Researcher: The binder covers a mostly helical surface, bordered by loops, on the Lin1244/Lin1753-like N-terminal domain-containing protein.

The target sequence is: MPTREETTAAQEPMAFFSHDSNASQDVKCQRLIHRRGYDGYGRWWRLCEYLAATKGHRIAFETEEDALILAGVLGFGQSGAFDEYMAIEDCKSFVEELLDIGLLERDPDGFLTNFRMLKNALYFGRQRANGRKGGRPRKNQKNNDSAGQEV

The starting minibinder, 91 residues long, is: MTAAERLEELRAVVDSADNEDVREEFAEILDELEAEHEAGTLTPNGFVGAMFASRNRVEERVDDEDEPEIDEIMYAASDFHDELEEEAERQ

Computed backbone of the complex, before any changes:
């Protein structure tokens, strides 16, 4: 059975704007559109989709291989006129732009993420638990001392 | 309920975790986050980032059967985060 995190990531749409608190993202999105056009905005939404589907809602971006993988996800180098080097450099430039705008952020371990997405993941998880009325898996039944329940 | 009271509830959930790696990882980060909150330097984004980074680190070391108690920790974290945002948004 998939974990709650995997179920949330696999099933939930990429709706950054499904709740309140989207005002600052709207401004950052407008800056992205101004700087990169709607093509850049579309790649941003593809990145959001990718992040949400990835376990932990974060991605590594330290090596050239990391950049190549993300370039493929974001559609850089899809035309037969591109070589891989240009796709990687375009992807790096785009990531740097998103970091500068503040749409993309680094967590304490240096992974790329978006803190609003993480906030939404907390909210959706809590909303599901509340809707089920104590719907977390049943691990609250402590029968013995905790020392006796090591698995 | 106050942010301090929610933080006490989060700590209680962490302390009740059966898996030692889960309990130790989150207890250590909570010590840091409580100190930041007392100092007035803990932001809602900083809290979320730290909690998810700790979740990601501990999930490398646990099995599927440990995931429900990690979820409980994150649910309690959500309750504290709500109060932390209200503190940050007053006016």
């Amino acid at each position: 059975m998939p974990t709650r995190e995997e179920t949330t990531a696999a099933q939930e749409p990429m709706a950054f704007f499904s709740h309140d608190s989207n005002a600052s993202q709207d401004v950052k999105c407008q800056r992205l559109i101004h700087r990169r056009g709607y093509d850049g905005y579309g790649r941003w939404w593809r990145l959001c989709e990718y992040l949400a589907a990835t376990k932990g809602h974060r991605i590594a971006f330290e090596t050239e291989e990391d950049a190549l993988i993300l370039a493929g996800v974001l559609g850089f180098g899809q035309s037969g006129a591109f070589d891989e080097y240009m796709a990687i450099e375009d992807c790096k430039s785009f990531v740097e732009e998103l970091l500068d705008i503040g749409l993309l952020e680094r967590d304490p371990d240096g992974f790329l993420t978006n803190f609003r997405m993480l906030k939404n993941a907390l909210y959706f998880g809590r909303q599901r638990a509340n809707g089920r009325k104590g719907g977390r898996p049943r691990k609250n039944q402590k029968n013995n001392d905790s020392a006796g329940q090591e698995v | 309920m106050t942010a301090a009271e929610r933080l006490e509830e989060l700590r209680a959930v962490v302390d009740s975790a059966d898996n030692e790696d889960v309990r130790e990882e989150f207890a250590e980060i909570l010590d840091e986050l409580e100190a930041e909150h007392e100092a007035g330097t803990l932001t809602p984004n900083g809290f979320v980032g730290a909690m998810f980074a700790s979740r990601n680190r501990v999930e490398e070391r646990v099995d599927d059967e440990d995931e429900p108690e990690i979820d409980e920790i994150m649910y309690a974290a959500s309750d504290f985060h709500d109060e932390l945002e209200e503190e940050a948004e007053r006016q």

How do the two meet?

Modeller: Binder helix 3 lies against the target's F115, L118, A121 and L122 and reaches the loops around its G56 and P108. Helix 4 follows the target from K119 to A129, pairing acidic side chains with basic ones. All structures here are predicted, and every verdict on binding is computed from them rather than measured. Each variant is compared with the baseline, the best design so far.

Researcher: What does E to H at position 85 do?

Modeller: Predicted affinity falls. E85, on helix 4, forms a salt bridge with the target's K119. Histidine is shorter and mostly uncharged, so it probably gives up that attraction, though the variant cannot be placed reliably on the target.

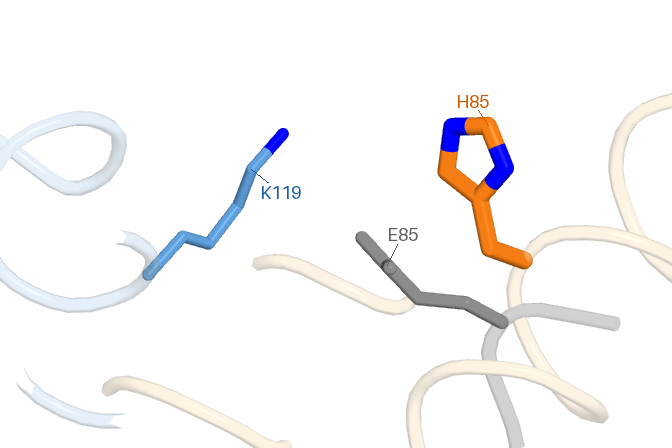
E to H at position 85 near target K119, with the old side chain gray, the new one orange and the target's residues blue. In every panel, a dashed line is a polar contact in that particular model; the discussion ignores those that don't recur across predictions.

Researcher: And A to F at position 53?

Modeller: That is predicted to be strongly deleterious. A53, on helix 3, rests against P108 in a target loop. No dependable arrangement emerges with phenylalanine, and I infer that a space suited to a methyl group cannot hold a ring.

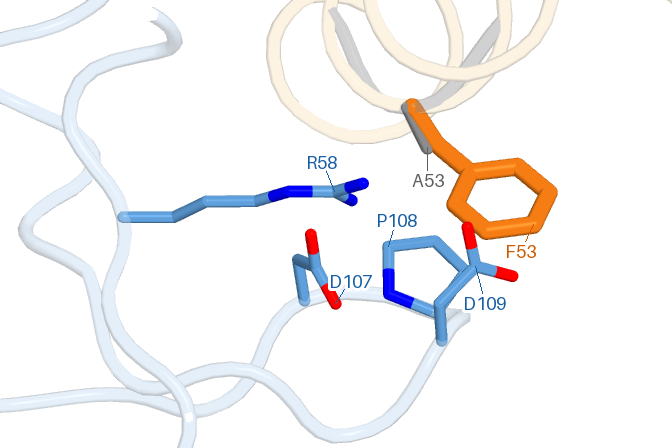
A to F at position 53, laid onto the baseline pose, with target R58, D107, P108 and D109.

Researcher: How about N to Y at position 56?

Modeller: It is a much poorer predicted binder. N56 fits against the target's loop residues G56 and R58. The tyrosine's contacts are uncertain, but a compact amide may suit this polar loop better than a large aromatic group.

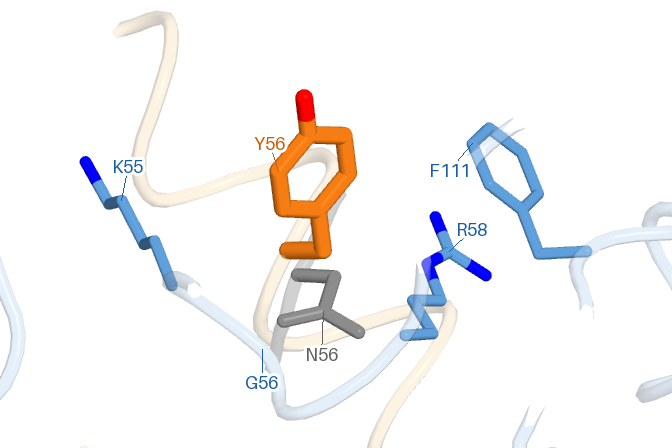
N to Y at position 56, with target K55, G56, R58 and F111.

Researcher: What if F to I at position 52, R to K at 55 and S to W at 78 come together?

Modeller: Predicted affinity decreases sharply. In the baseline, F52 covers the target's L118, A121 and L122, S78 meets its L122 and R126, and R55 has no lasting partner. The variant's placement is unresolved. Lost hydrophobic coverage or crowding by tryptophan could be responsible, but their effects cannot be separated.

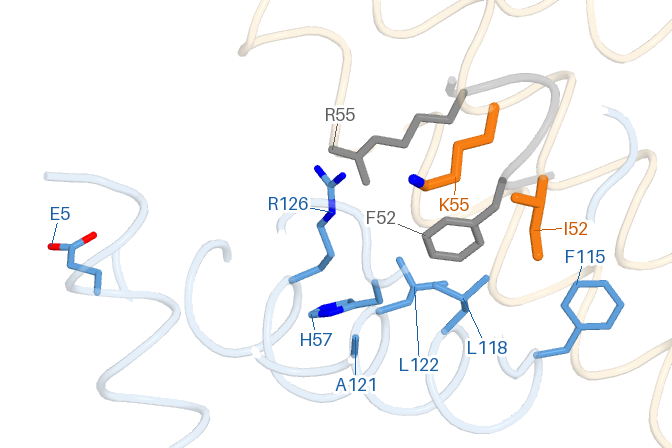
F to I at position 52 and R to K at 55, with target residues including L118, A121 and L122.

Researcher: Take G to Q at position 49, R to K at 57 and E to D at 59.

Modeller: These helix 3 replacements are predicted to destabilize the complex greatly. G49 only grazes the target's P108 and F115, while R57 and E59 form salt bridges with its D109 and K55, respectively. The charges survive, but their reach changes, and glutamine adds bulk where there was no side chain. Without a trustworthy structure, either explanation remains possible.

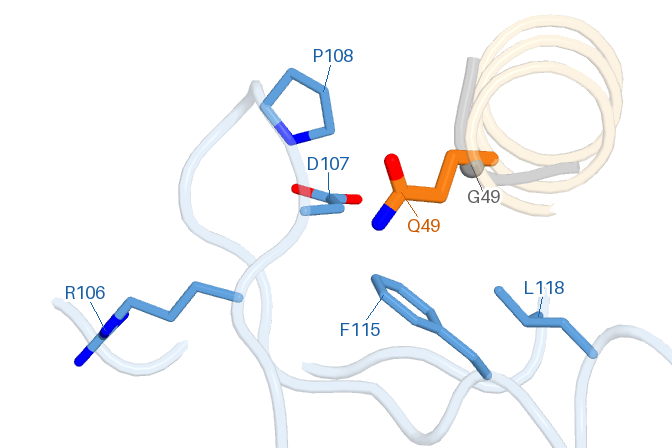
G to Q at position 49, with target residues including D107, P108 and F115.

Researcher: Back at position 53, what about A to M?

Modeller: Predicted affinity falls steeply. Alanine's contact with the target's P108 gives way to no well-defined fit. Methionine is flexible, yet it fares badly as phenylalanine does, which suggests that size is the difficulty.

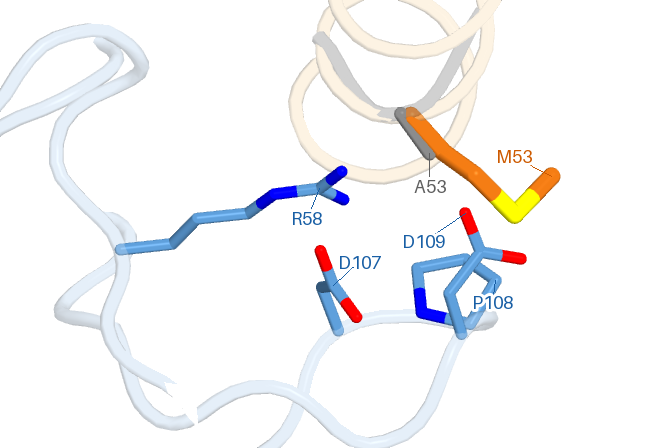
A to M at position 53, laid onto the baseline pose, with target R58, D107, P108 and D109.

Researcher: What comes of R to H at position 55?

Modeller: The replacement is predicted to be deleterious. R55 makes no consistent contact with the target, and the histidine variant has no clear placement, so the contacts do not explain this result.

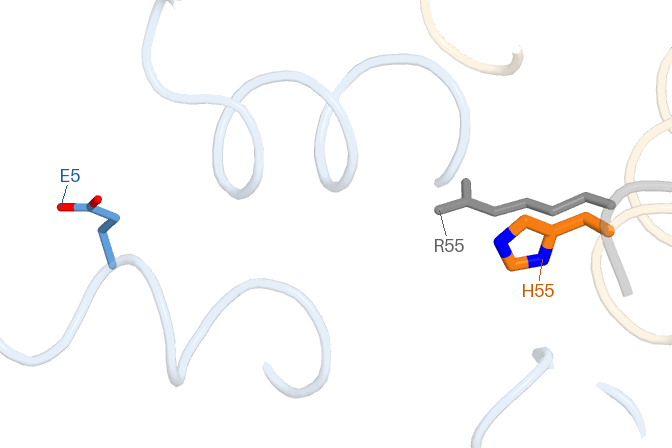
R to H at position 55, with target E5.

Researcher: Consider F to W at position 52, A to H at 53 and D to T at 64.

Modeller: That makes a far poorer predicted binder. F52 lies on the hydrophobic patch around the target's L118, A53 sits on its P108, and D64, on helix 4, has no regular partner. Enlarging adjacent interface residues plausibly overfills the space, but the new geometry is uncertain and no single replacement can be blamed.

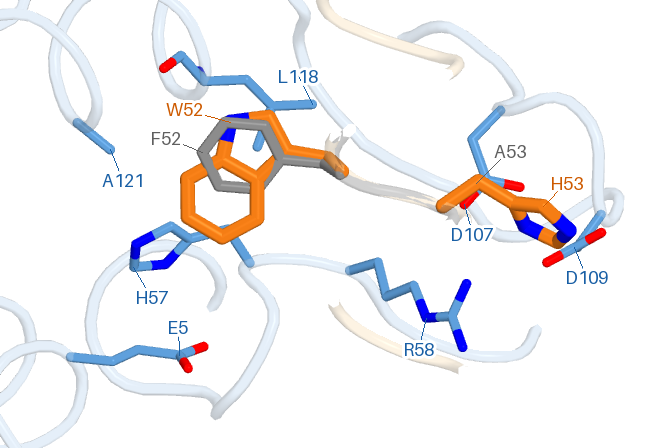
F to W at position 52 and A to H at 53, laid onto the baseline pose, with target residues including R58, D109, L118 and A121.

Researcher: And N to W at position 45, M to W at 74 and E to H at 85?

Modeller: Predicted affinity decreases greatly. N45 leans on the target's F115, M74 on its L122, and E85 pairs with its K119. What replaces those contacts is unclear. The histidine alone costs less, so the bulky tryptophans probably add to the loss, one or both of them.

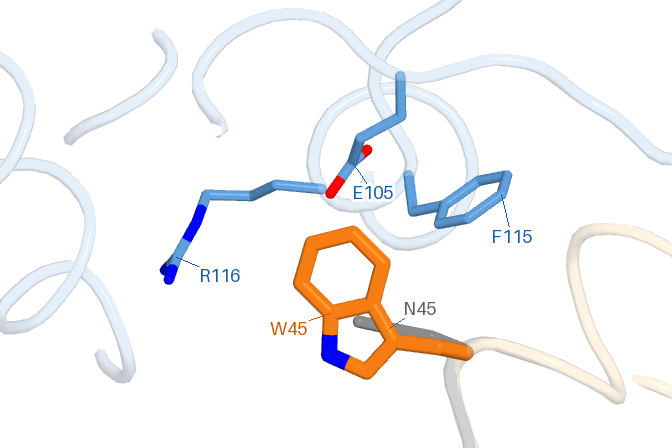
N to W at position 45, laid onto the baseline pose, with target E105, F115 and R116.

Researcher: What does F to R at position 52 give?

Modeller: It is predicted to destabilize the complex severely. The target's L118, A121 and L122 give phenylalanine a nonpolar bed, with nothing to compensate a buried charge. That probably explains why the arginine variant finds no convincing fit.

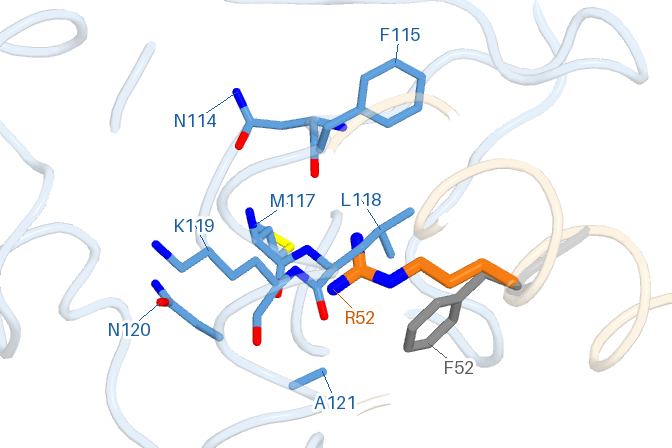
F to R at position 52, laid onto the baseline pose, with target residues including F115, L118 and A121.

Researcher: How does N to L at position 56 fare?

Modeller: Predicted affinity falls a long way. Leucine is close to asparagine in size, but cannot hydrogen-bond through its side chain beside the target's G56 and R58. Its position is unresolved, yet together with the tyrosine result it suggests that this loop favors a small polar partner.

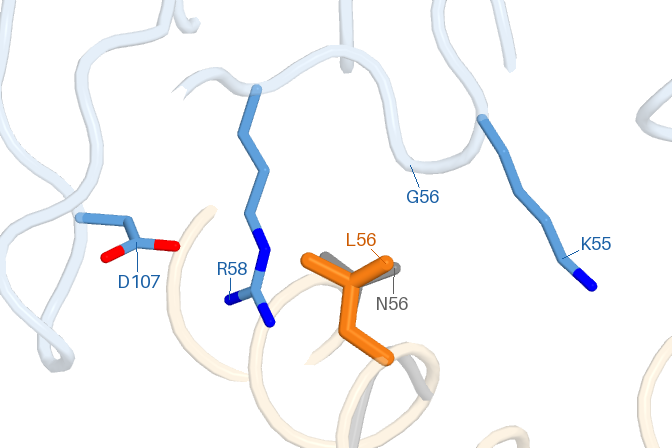
N to L at position 56, laid onto the baseline pose, with target K55, G56, R58 and D107.

Researcher: And V to Y at position 48?

Modeller: This is a much poorer predicted binder. V48, on helix 3, nestles against the target's L118. Tyrosine may be too long for that close hydrophobic contact, although its own contacts cannot be assigned.

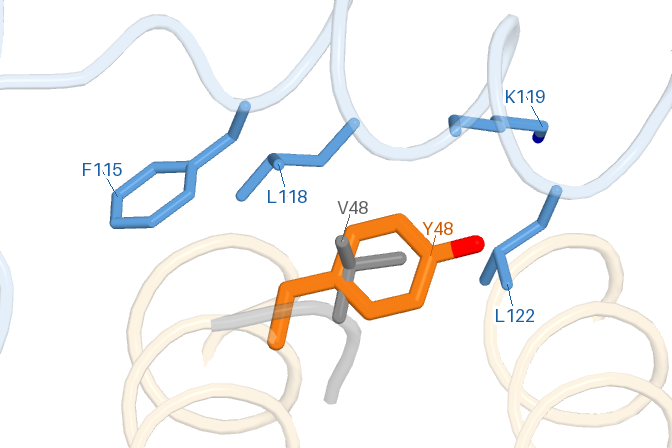
V to Y at position 48, with target F115, L118, K119 and L122.

Researcher: What about V to S at position 48, with E to P at 65 and E to Q at 72?

Modeller: The combination is predicted to be deleterious. Of the original residues, only V48 steadily touches the target, at L118, and the variant's arrangement is in doubt. Serine would offer less nonpolar surface, but proline could also disturb helix 4, so the cause stays open.

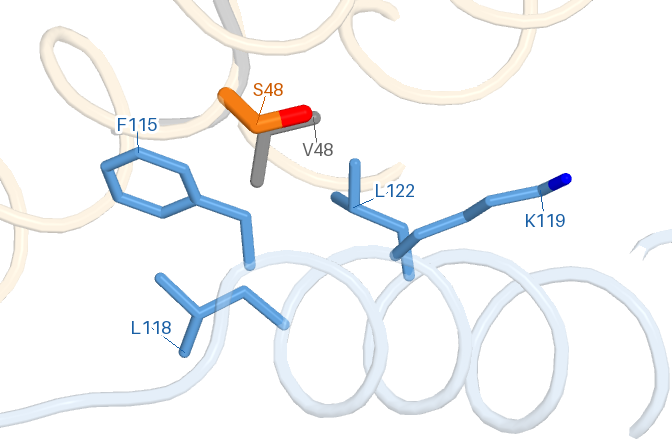
V to S at position 48, laid onto the baseline pose, with target F115, L118, K119 and L122.

Researcher: What happens with F to V at position 52?

Modeller: Predicted affinity decreases steeply. Valine is hydrophobic but probably too short to span the target's L118, A121 and L122 as the ring does, and no reliable complex emerges. Nonpolar character alone seems insufficient here.

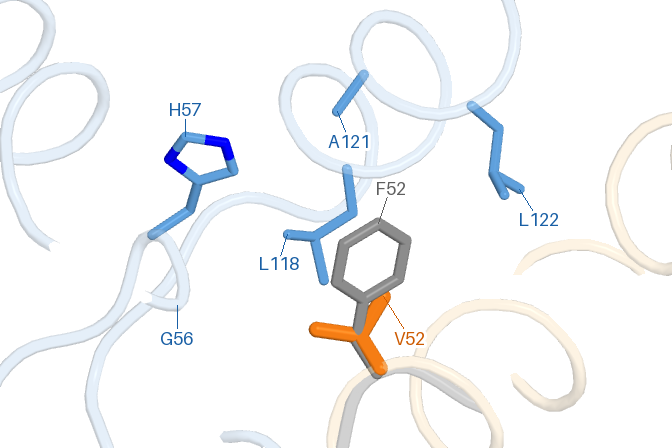
F to V at position 52, laid onto the baseline pose, with target residues including L118, A121 and L122.

Researcher: Take D to Q at position 71, Y to Q at 75 and S to D at 78.

Modeller: Together they are predicted to be highly deleterious, so the starting design remains the baseline. Along helix 4, D71 touches the target's R4, Y75 its G125 and A129, and S78 its L122 and R126. The new contacts are unknown. A carboxylate beside the target's leucine may be costly, but the other replacements could matter as much.

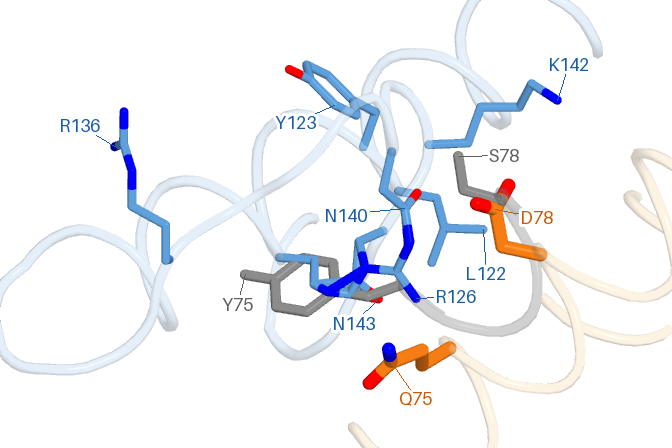
Y to Q at position 75 and S to D at 78, with target residues including L122, Y123 and R126.

Researcher: And S to A at position 78?

Modeller: Predicted affinity rises, and this variant becomes the baseline. Alanine meets the same target residues as serine, L122 and R126, while the binder shifts on the surface. Removing the hydroxyl probably suits a snug site formed by leucine and the aliphatic stem of arginine.

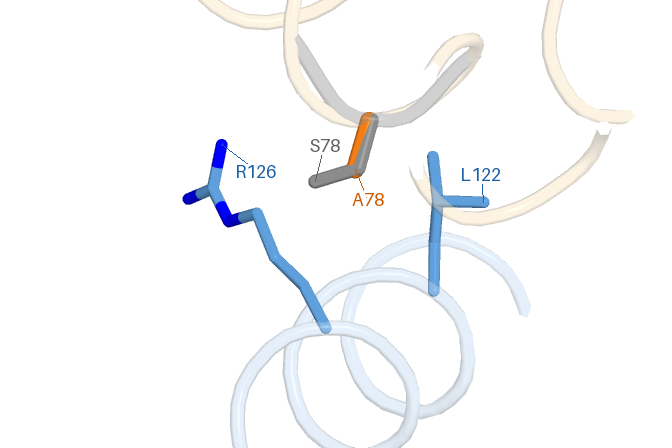
S to A at position 78, with the old binder laid onto the new pose beside target L122 and R126.

Researcher: What about D to E at position 71, Y to V at 75 and D to E at 82?

Modeller: This is a far better predicted binder, and all three replacements join A78 in the baseline. In the preceding, shifted baseline, D71 only brushes the target's R132, whereas E71 forms a salt bridge with it and rests on target A129. Y75 lies along the target's G125, R126 and A129 and hydrogen-bonds to its R132, while V75 keeps only R126. Like D82, E82 forms a salt bridge with target R126, but packing and a hydrogen bond with target Y123 give way to a backbone hydrogen bond with that residue.

The binder shifts again, so V48 gains the target's F115 and R57 loses its packing against target D109. The longer acids may reach the arginines more easily, with valine making room, but no variant isolates their contributions.

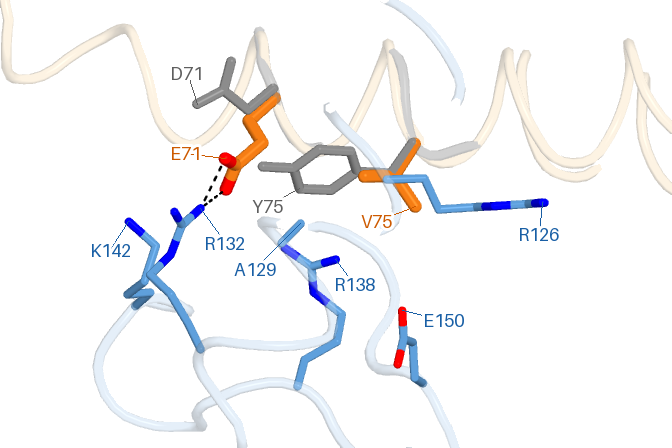
Y to V at position 75 and D to E at 71, with the old binder laid onto the new pose near target residues including R126, A129 and R132.

Researcher: How does N to K at position 45 fare?

Modeller: It is predicted to destabilize the complex strongly and is not kept. N45 rests on the target's F115, but lysine finds no stable partner and the binder sits differently. A long, charged side chain seems poorly suited to that aromatic neighbour.

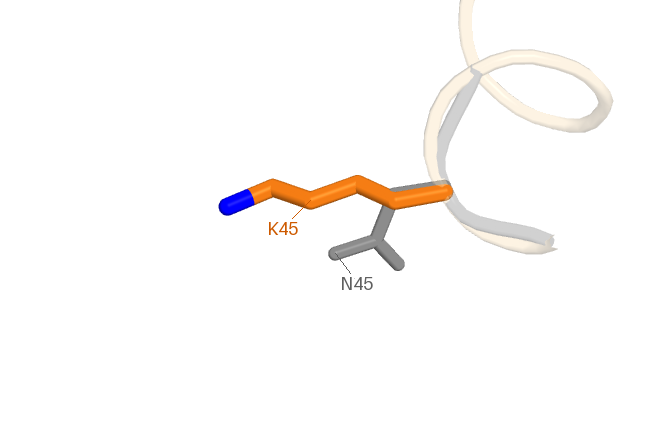
N to K at position 45, with the old binder laid onto the new pose and no target residue near enough to draw.

Researcher: Which design comes out best overall?

Modeller: The one carrying D to E at position 71, Y to V at 75, S to A at 78 and D to E at 82. It is a far better predicted binder than the start, and its interface is modelled with confidence.

Its sequence is: MTAAERLEELRAVVDSADNEDVREEFAEILDELEAEHEAGTLTPNGFVGAMFASRNRVEERVDDEDEPEIEEIMVAAADFHEELEEEAERQ

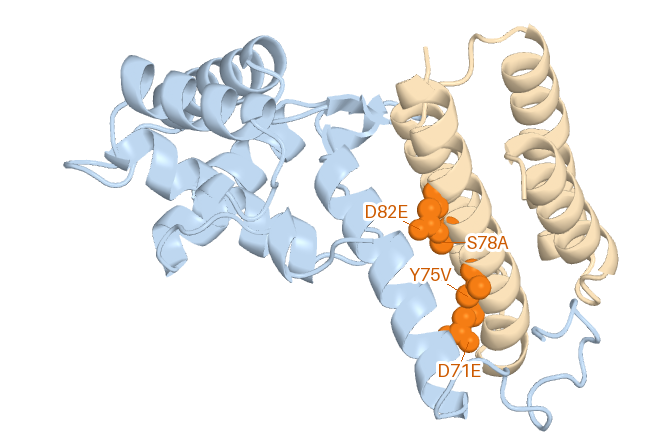
The whole final complex, with the target pale blue, the binder pale orange and side chains that differ from the start as orange spheres.

Researcher: So what does this target want from a binder?

Modeller: On helix 3, the predictions favor keeping the original fit: F52 across the target's L118, A121 and L122, compact V48 and N45 at its F115, and small A53 at its P108. N56 hydrogen-bonds to the backbone of target G56, and R57 forms a salt bridge with target D109.

On helix 4, they favor nonpolar M74, V75 and A78 along the target's L122 to R126, with H81 hydrogen-bonded to its Y123. Acids surround these residues: E71 pairs with target R132, D79 and E82 with target R126, and E85 with target K119. The support for E71, V75 and E82 applies to them as a set.

The predictions argue against bulk at binder positions 48 and 53, a small or charged residue at 52, leucine or tyrosine at 56, lysine at 45, and histidine at 55 or 85. They favor a closely fitted hydrophobic centre, edged by acids that can reach the target's basic side chains.